Target, a DUF433 domain-containing protein from Desulfobacterales: MGIMDIKLNPINIEDYLEIQSNMMRLKGYRIGIEHIVKCYQEGFTAEQISQEFPGVSLMKIYVIIAYYLQNKKTVDKYINQQIFFAEQQMKQDDQKTPLPVVERLRTIRRQKEKVLNENTFFTG

Starting design, a 76-residue minibinder: SYPPDYEKYIKALFKVYEEFLKDVEDLVKSGELPKEALEYLQSPEIIKKIIDMGLPVSKLMDFLIKEVEDFPRKNQ

Here is the predicted structure of the unmutated complex.
């Protein structure tokens, strides 16, 4: 009776990752991991990624990144399929010249992004 | 049900969406967009996409601008 009990919470991927209907999402969230992994691939820190998903902890972000790095080939295949599917959903006349109203909306966005970046959000 | 932290993400998304709708409303009032574009952006289809896409908050504006860009062609 002299052994000190050190009790550590295990990290099990099933507590962080849910696979349902061929989608890989944060457990209990409608947030696909492809967005987290893509930000990481683009050079964002886990802290910057957490700011894009308010309320999602750094712990969850780091666990998903670690899982990606351990399972890179499989997750890359999944992400590539998700990007291809999303591009098909959004591909609608990429050949057209941007409308003036779109340019005005982008100008308004840039002004608002300056305010938001000072307070809460980063742009990618 | 969803965790409280997921509610924070959803609230952040819809704050951006509501601010965007105000900008679109101003463009409708100026005659730069038809009112049907504003109605389309408030449709259940768009609301469902915002929730289901799981976008980084900073990318939501790109999606919404694209939907406005594509709206005239969908209704021609």
């Amino acid at each position: 009776m002299g052994i000190m009990d050190i009790k550590l919470n295990p990290i099990n991927i099933e507590d962080y990752l849910e696979i349902q209907s061929n989608m890989m999402r944060l457990k209990g969230y409608r947030i696909g991991i492809e967005h987290i992994v893509k930000c990481y691939q683009e050079g964002f820190t886990a802290e910057q990624i957490s700011q894009e998903f308010p309320g999602v902890s750094l712990m969850k972000i780091y666990v998903i990144i670690a899982y990606y790095l351990q399972n890179k080939k499989t997750v890359d295949k999944y992400i590539n399929q998700q990007i291809f599917f999303a591009e098909q959903q959004m591909k609608q006349d990429d050949q057209k010249t941007p409308l003036p109203v779109v340019e005005r909306l982008r100008t308004i966005r840039r002004q608002k992004e300056k305010v938001l970046n000072e307070n809460t959000f980063f742009t990618g | 049900s969803y965790p409280p932290d997921y509610e924070k993400y959803i609230k952040a998304l819809f704050k951006v969406y509501e601010e965007f709708l105000k900008d679109v409303e101003d463009l409708v009032k100026s005659g730069e967009l038809p009112k049907e574009a504003l109605e389309y952006l408030q449709s259940p289809e768009i609301i469902k996409k915002i929730i289901d896409m799981g976008l980084p908050v900073s990318k939501l504006m790109d999606f919404l601008i694209k939907e406005v860009e594509d709206f005239p062609r969908k209704n021609q």

The site had two main parts. Target residues G28 to I31, H35, C39 and E52 to G55 faced the start of the binder's first helix and the turn leading into its fourth. A mostly helical target stretch from Q89 to K112, mixing aliphatic and charged side chains, faced the binder's first and fourth helices. All structures and changes in binding were computed, not measured.

## Round 1: positions 57 and 65

Swapping V to T at position 57 and I to K at position 65 was predicted to be strongly unfavorable, so the start remained the working design. Binder V57 had lain against target E52 and P54, and binder I65 against target L105 and R106. The variant could not be placed reliably. Both swaps made a greasy contact polar, and lysine may have been repelled by the nearby arginines.

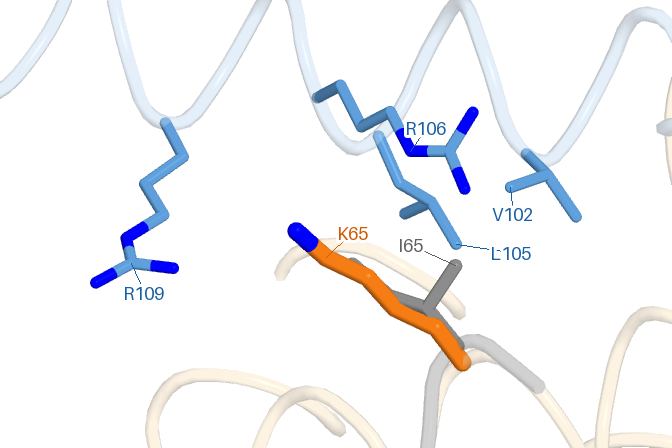
I to K at binder position 65 near target V102, L105, R106 and R109, with the old side chain gray, the new one orange and the target blue. The close-ups each come from a single predicted structure, whose polar contacts are dashed; the description keeps to bonds found in a majority of the models.

## Round 2: positions 12 and 62

With A to F at position 12 and D to A at position 62, binding probably deteriorated, and both were dropped. Binder A12 had touched target P54, while binder D62 formed a salt bridge with target R109. The new pose was uncertain, leaving crowding by the ring and loss of the charge pair both plausible.

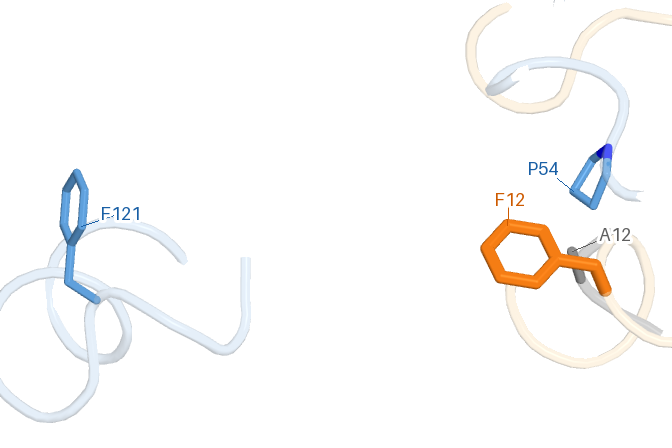
A to F at binder position 12, with target P54 and F121.

## Round 3: positions 20 and 27

Predicted affinity after F to A at position 20 and L to A at position 27 was about the same, and neither was kept. Both old side chains had rested on target L105, with binder L27 also reaching target R104. Binder A20 made no consistent contact and A27 only grazed target V101. Contacts gained elsewhere, including binder K8 with target P54, may have compensated.

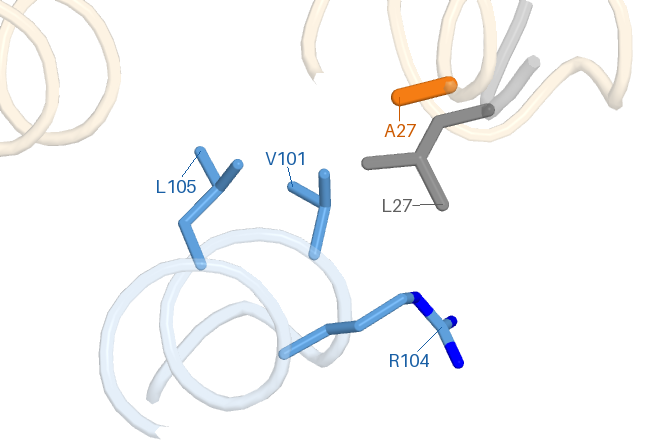
L to A at binder position 27, with target V101, R104 and L105.

## Round 4: positions 19 and 61

E to D at position 19 with M to F at position 61 gave an interface likely equal to the working design's, which stood. Either acid at position 19 only brushed target K112. Binder F61 lay against target R109 as the methionine had, so the ring apparently added little.

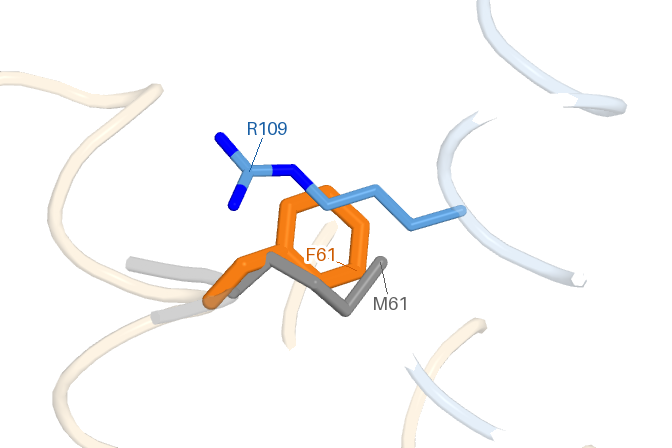
M to F at binder position 61, with target R109.

## Round 5: positions 2 and 33

The variant with Y to W at position 2 and L to W at position 33 was expected to bind about as tightly as the working design, and was set aside. Neither residue at position 2 engaged the target consistently. Binder W33 extended the leucine's contact with target V101 to V102, but binder L27 lost target R104, perhaps offsetting the gain.

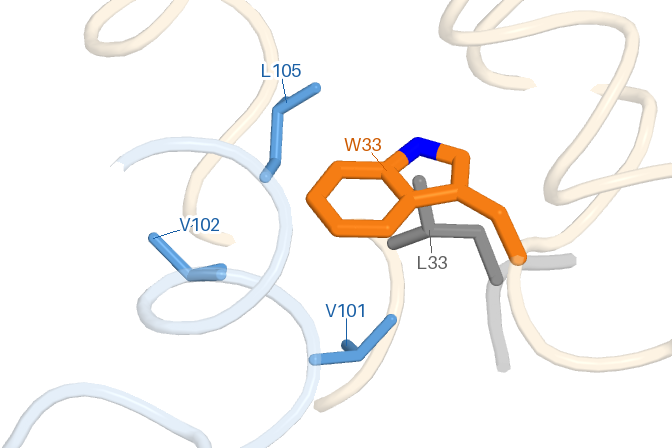
L to W at binder position 33, with target V101, V102 and L105.

## Round 6: positions 20 and 68

Swapping F to Y at position 20 and V to I at position 68 had essentially no predicted effect, and neither was adopted. Both positions touched target L105 before and after, as suited such conservative changes. Binder R73 no longer sat near the like-charged target K96, without evident benefit.

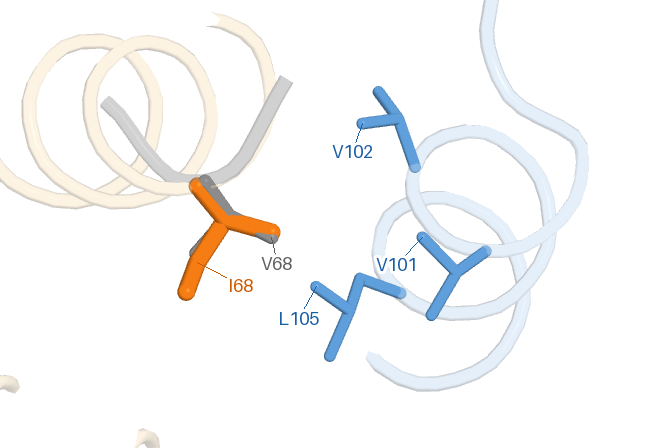
V to I at binder position 68, with target V101, V102 and L105.

## Round 7: positions 19 and 20

With E to L at position 19 and F to A at position 20, binding probably weakened, and the pair was discarded. The old residues had skimmed target K112 and pressed on target L105, respectively; no dependable pose emerged for the new ones. Since A20 was tolerated in round 3, suspicion fell on removing the acid near K112, though that swap was never tested alone.

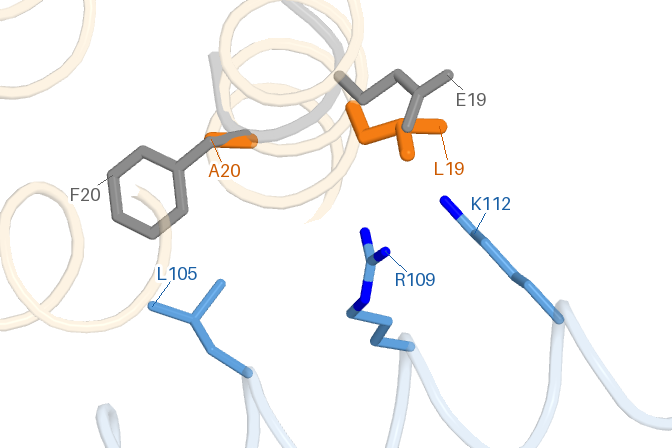
E to L at binder position 19 and F to A at position 20, with target L105, R109 and K112.

## Round 8: positions 9, 56 and 68

Predicted affinity after Y to W at position 9, P to K at position 56 and V to L at position 68 was greatly reduced, and none was kept. Binder Y9 had contacted target I31 and F53, binder P56 had nestled against target H35, E52 and F53, and binder V68 had met target L105. The variant's placement was unreliable. Larger side chains may not have fitted, or the turn may have needed proline's rigidity.

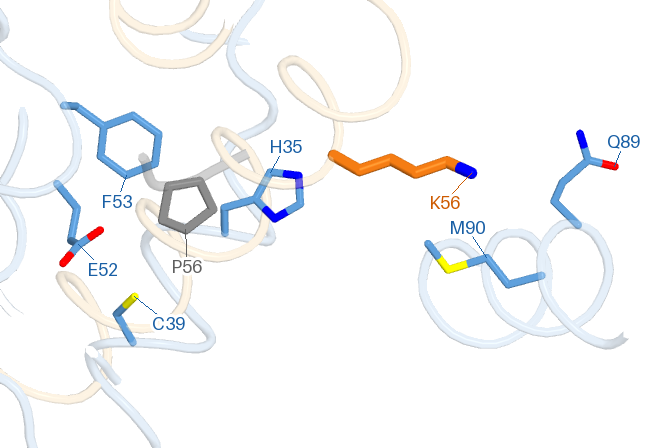
P to K at binder position 56, laid onto the earlier design's pose, with target H35, C39, E52 and F53.

## Round 9: positions 2, 19 and 55

Y to Q at position 2, E to W at position 19 and L to S at position 55 gave an interface likely worse than the working design's, which was retained. The old contacts, marginal at most, did not explain this, and the new pose was uncertain. Losing the acid at position 19 was again a possible cause, as was losing binder L55's support of the turn.

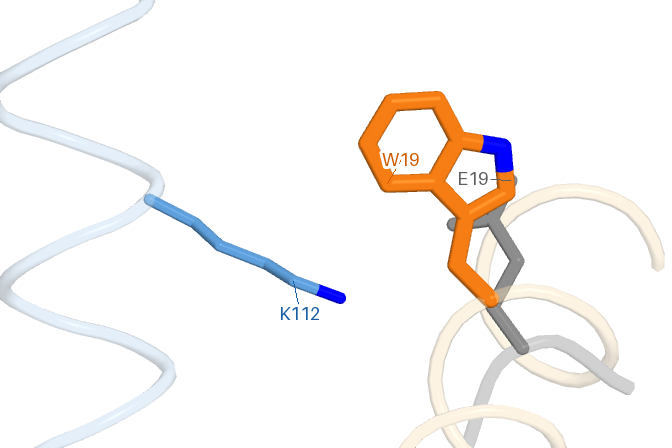
E to W at binder position 19, with target K112.

## Round 10: positions 5 and 6

The variant with D to T at position 5 and Y to E at position 6 was expected to bind more tightly, and became the working design. Binder D5 had touched target G55; T5 instead lay against target Y29 and hydrogen-bonded to it and to the backbone of target G28. Binder E6 kept the tyrosine's contact with Y29, and replaced packing against target R30 with a salt bridge and a hydrogen bond to its backbone. Together they seemed to supply polar partners suited to this loop.

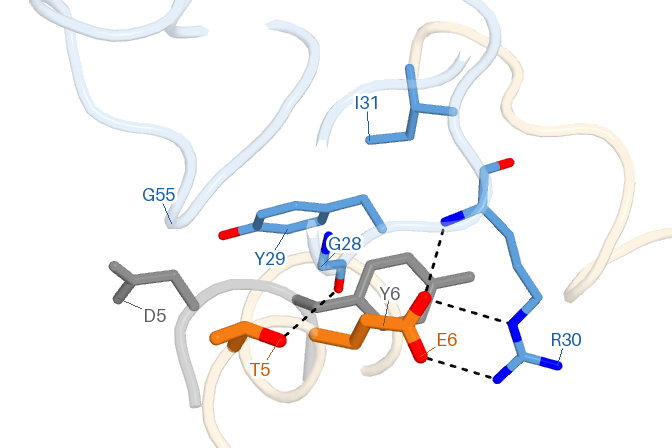
D to T at binder position 5 and Y to E at position 6, with target G28, Y29, R30 and G55.

## Round 11: positions 61 and 70

Swapping M to F at position 61 and D to R at position 70 was predicted to be neutral, and neither was carried forward. Binder F61 again kept the contact with target R109. Binder R70 turned a like-charge approach to target D93 into a salt bridge and touched target M90. However, binder K66 lost its own bridge to D93, so one charge pair may simply have replaced another.

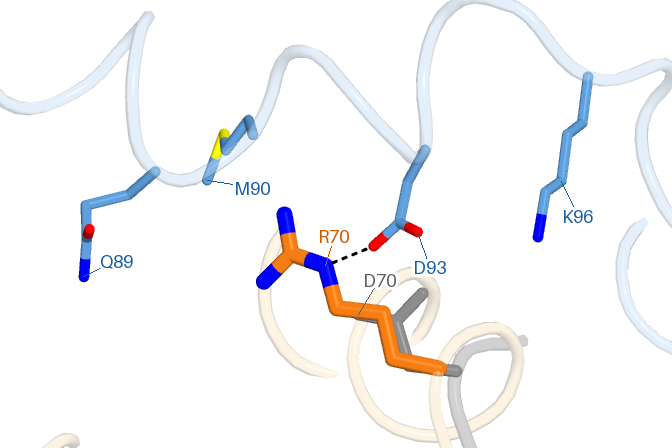
D to R at binder position 70, with target Q89, M90, D93 and K96.

## Round 12: positions 27, 56 and 70

With L to F at position 27, P to L at position 56 and D to S at position 70, binding probably deteriorated sharply, and all were dropped. No trustworthy pose showed what replaced binder L27's contacts with target R104 and L105, or binder P56's with target H35, E52 and F53. Removing the acid near target D93 should have eased repulsion, making the other two swaps likelier causes.

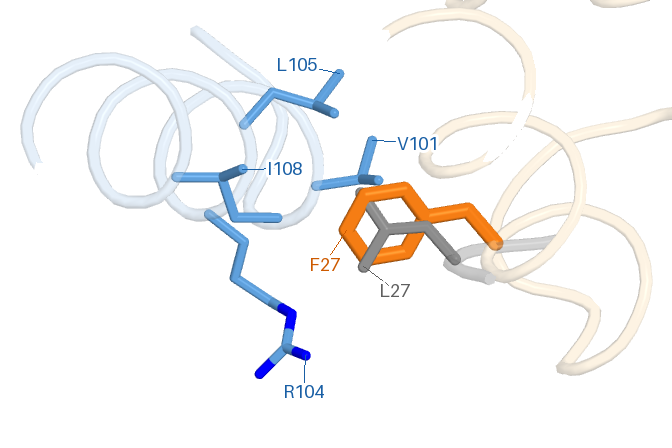
L to F at binder position 27, with target V101, R104, L105 and I108.

## Round 13: positions 46, 53 and 72

Predicted affinity after I to M at position 46, M to S at position 53 and P to L at position 72 was improved, and all three entered the working design. Position 46 stayed clear of the target, and position 53 kept its backbone hydrogen bond to target H35. Binder L72 settled against target L99, which the proline had scarcely reached. Binder R73 also gained L99 and a hydrogen bond to the backbone of target T97. Leucine plausibly steadied the helix end and added hydrophobic contact, though its share was not isolated.

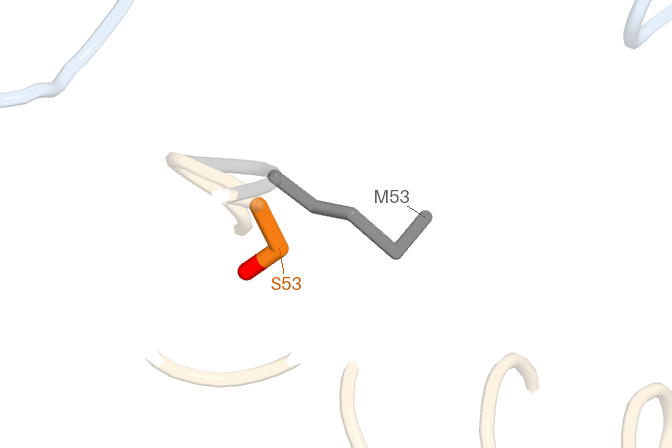
M to S at binder position 53, with no target residue close enough to be drawn.

## Round 14: positions 27 and 56

L to Q at position 27 with P to R at position 56 gave an interface likely worse than the working design's, and both were discarded. Binder Q27 touched target V101 instead of L105. Binder R56 kept target C39, E52 and F53 and gained a salt bridge with target E42, but lost the proline's packing against target H35. Every variant replacing this proline fared worse, suggesting that its compact ring mattered, although other swaps always came along.

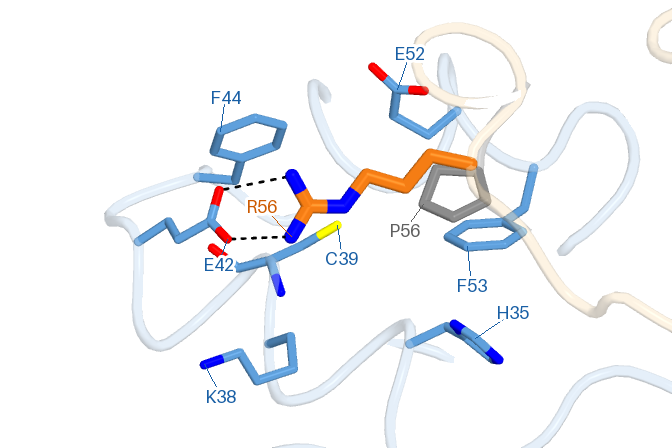
P to R at binder position 56, with target H35, C39, E42, E52 and F53.

## Round 15: positions 9, 55 and 59

The variant with Y to L at position 9, L to F at position 55 and K to Y at position 59 was expected to bind more weakly, and was not kept. Binder L9 retained target I31 and F53 and the backbone bond to target P54, but no longer packed against P54. Binder F55 leaned on target H35, which the leucine had only grazed, while binder S53 lost its hydrogen bond there. Position 59 made no steady contact either way. A looser fit at position 9 or a disturbed turn could have been responsible.

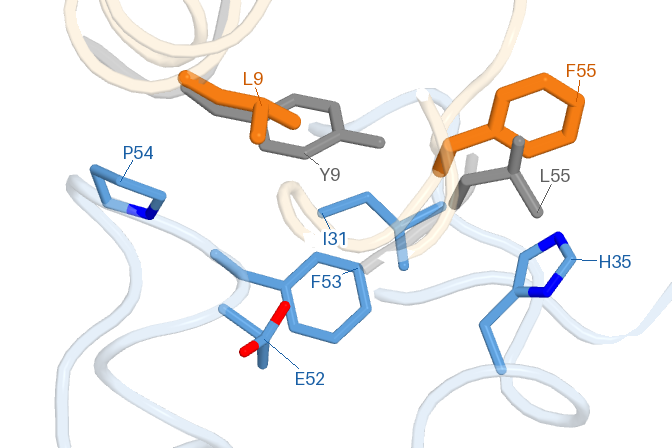
Y to L at binder position 9 and L to F at position 55, with target I31, H35, F53 and P54.

## Round 16: positions 3 and 69

Swapping P to S at position 3 and E to D at position 69 was predicted to be favorable, and both were kept. Binder S3 just reached target G28, where the proline had no steady contact, and binder S1 gained a backbone hydrogen bond to target R30. Binder D69 still touched target V102, shedding both a like-charge approach to target D93 and a salt bridge with target R106. A freer N-terminus, reduced repulsion or both may have outweighed the lost bridge.

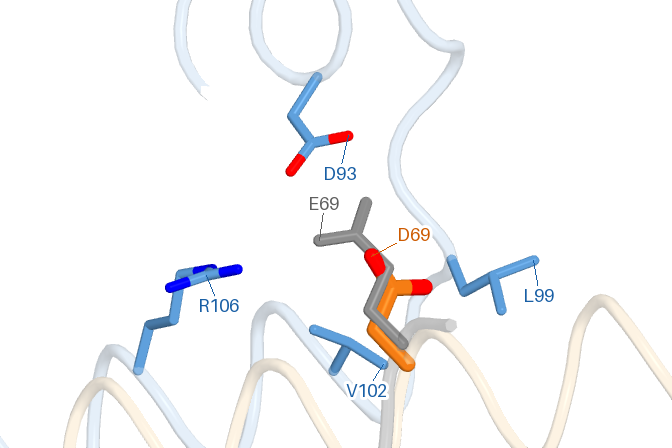
E to D at binder position 69, with target D93, L99, V102 and R106.

## The design and its target

The best design combined the swaps of rounds 10, 13 and 16: SYSPTEEKYIKALFKVYEEFLKDVEDLVKSGELPKEALEYLQSPEMIKKIIDSGLPVSKLMDFLIKEVDDFLRKNQ

It was predicted to bind far better than the start, with a confidently modelled interface.

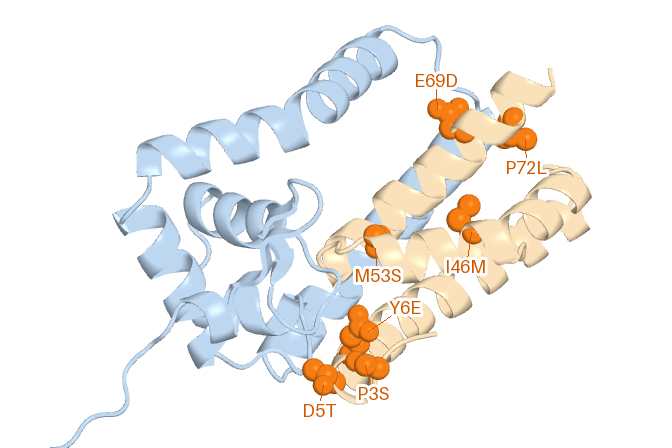
The whole final complex, with the target pale blue, the binder pale orange and side chains differing from the start as orange spheres.

The predictions favored polar partners for the target's G28 to R30 loop: threonine at binder position 5 and glutamate at 6, with binder D52 also pairing with R30. Around target H35 and E52 to P54, they favored keeping binder Y9, a small residue at 12, and P56 and V57 at the turn, where the binder's backbone and S58 hydrogen-bonded to E52.

Along the target's other stretch, they favored hydrophobic side chains at binder position 65 against L105 and at 72 against L99. Around these, binder acids at 23, 32 and 62 paired with target K112, R104 and R109, binder K66 paired with target D93, and the shorter acid at 69 was part of an improved variant.

Extra bulk at binder positions 33, 61 and 68 brought no predicted gain, nor did an added salt bridge that displaced another. The changes to avoid, each seen only alongside other swaps, were replacing binder P56 or Y9, putting polar residues at 57 and 65, enlarging A12, and removing the acids at 19 and 62.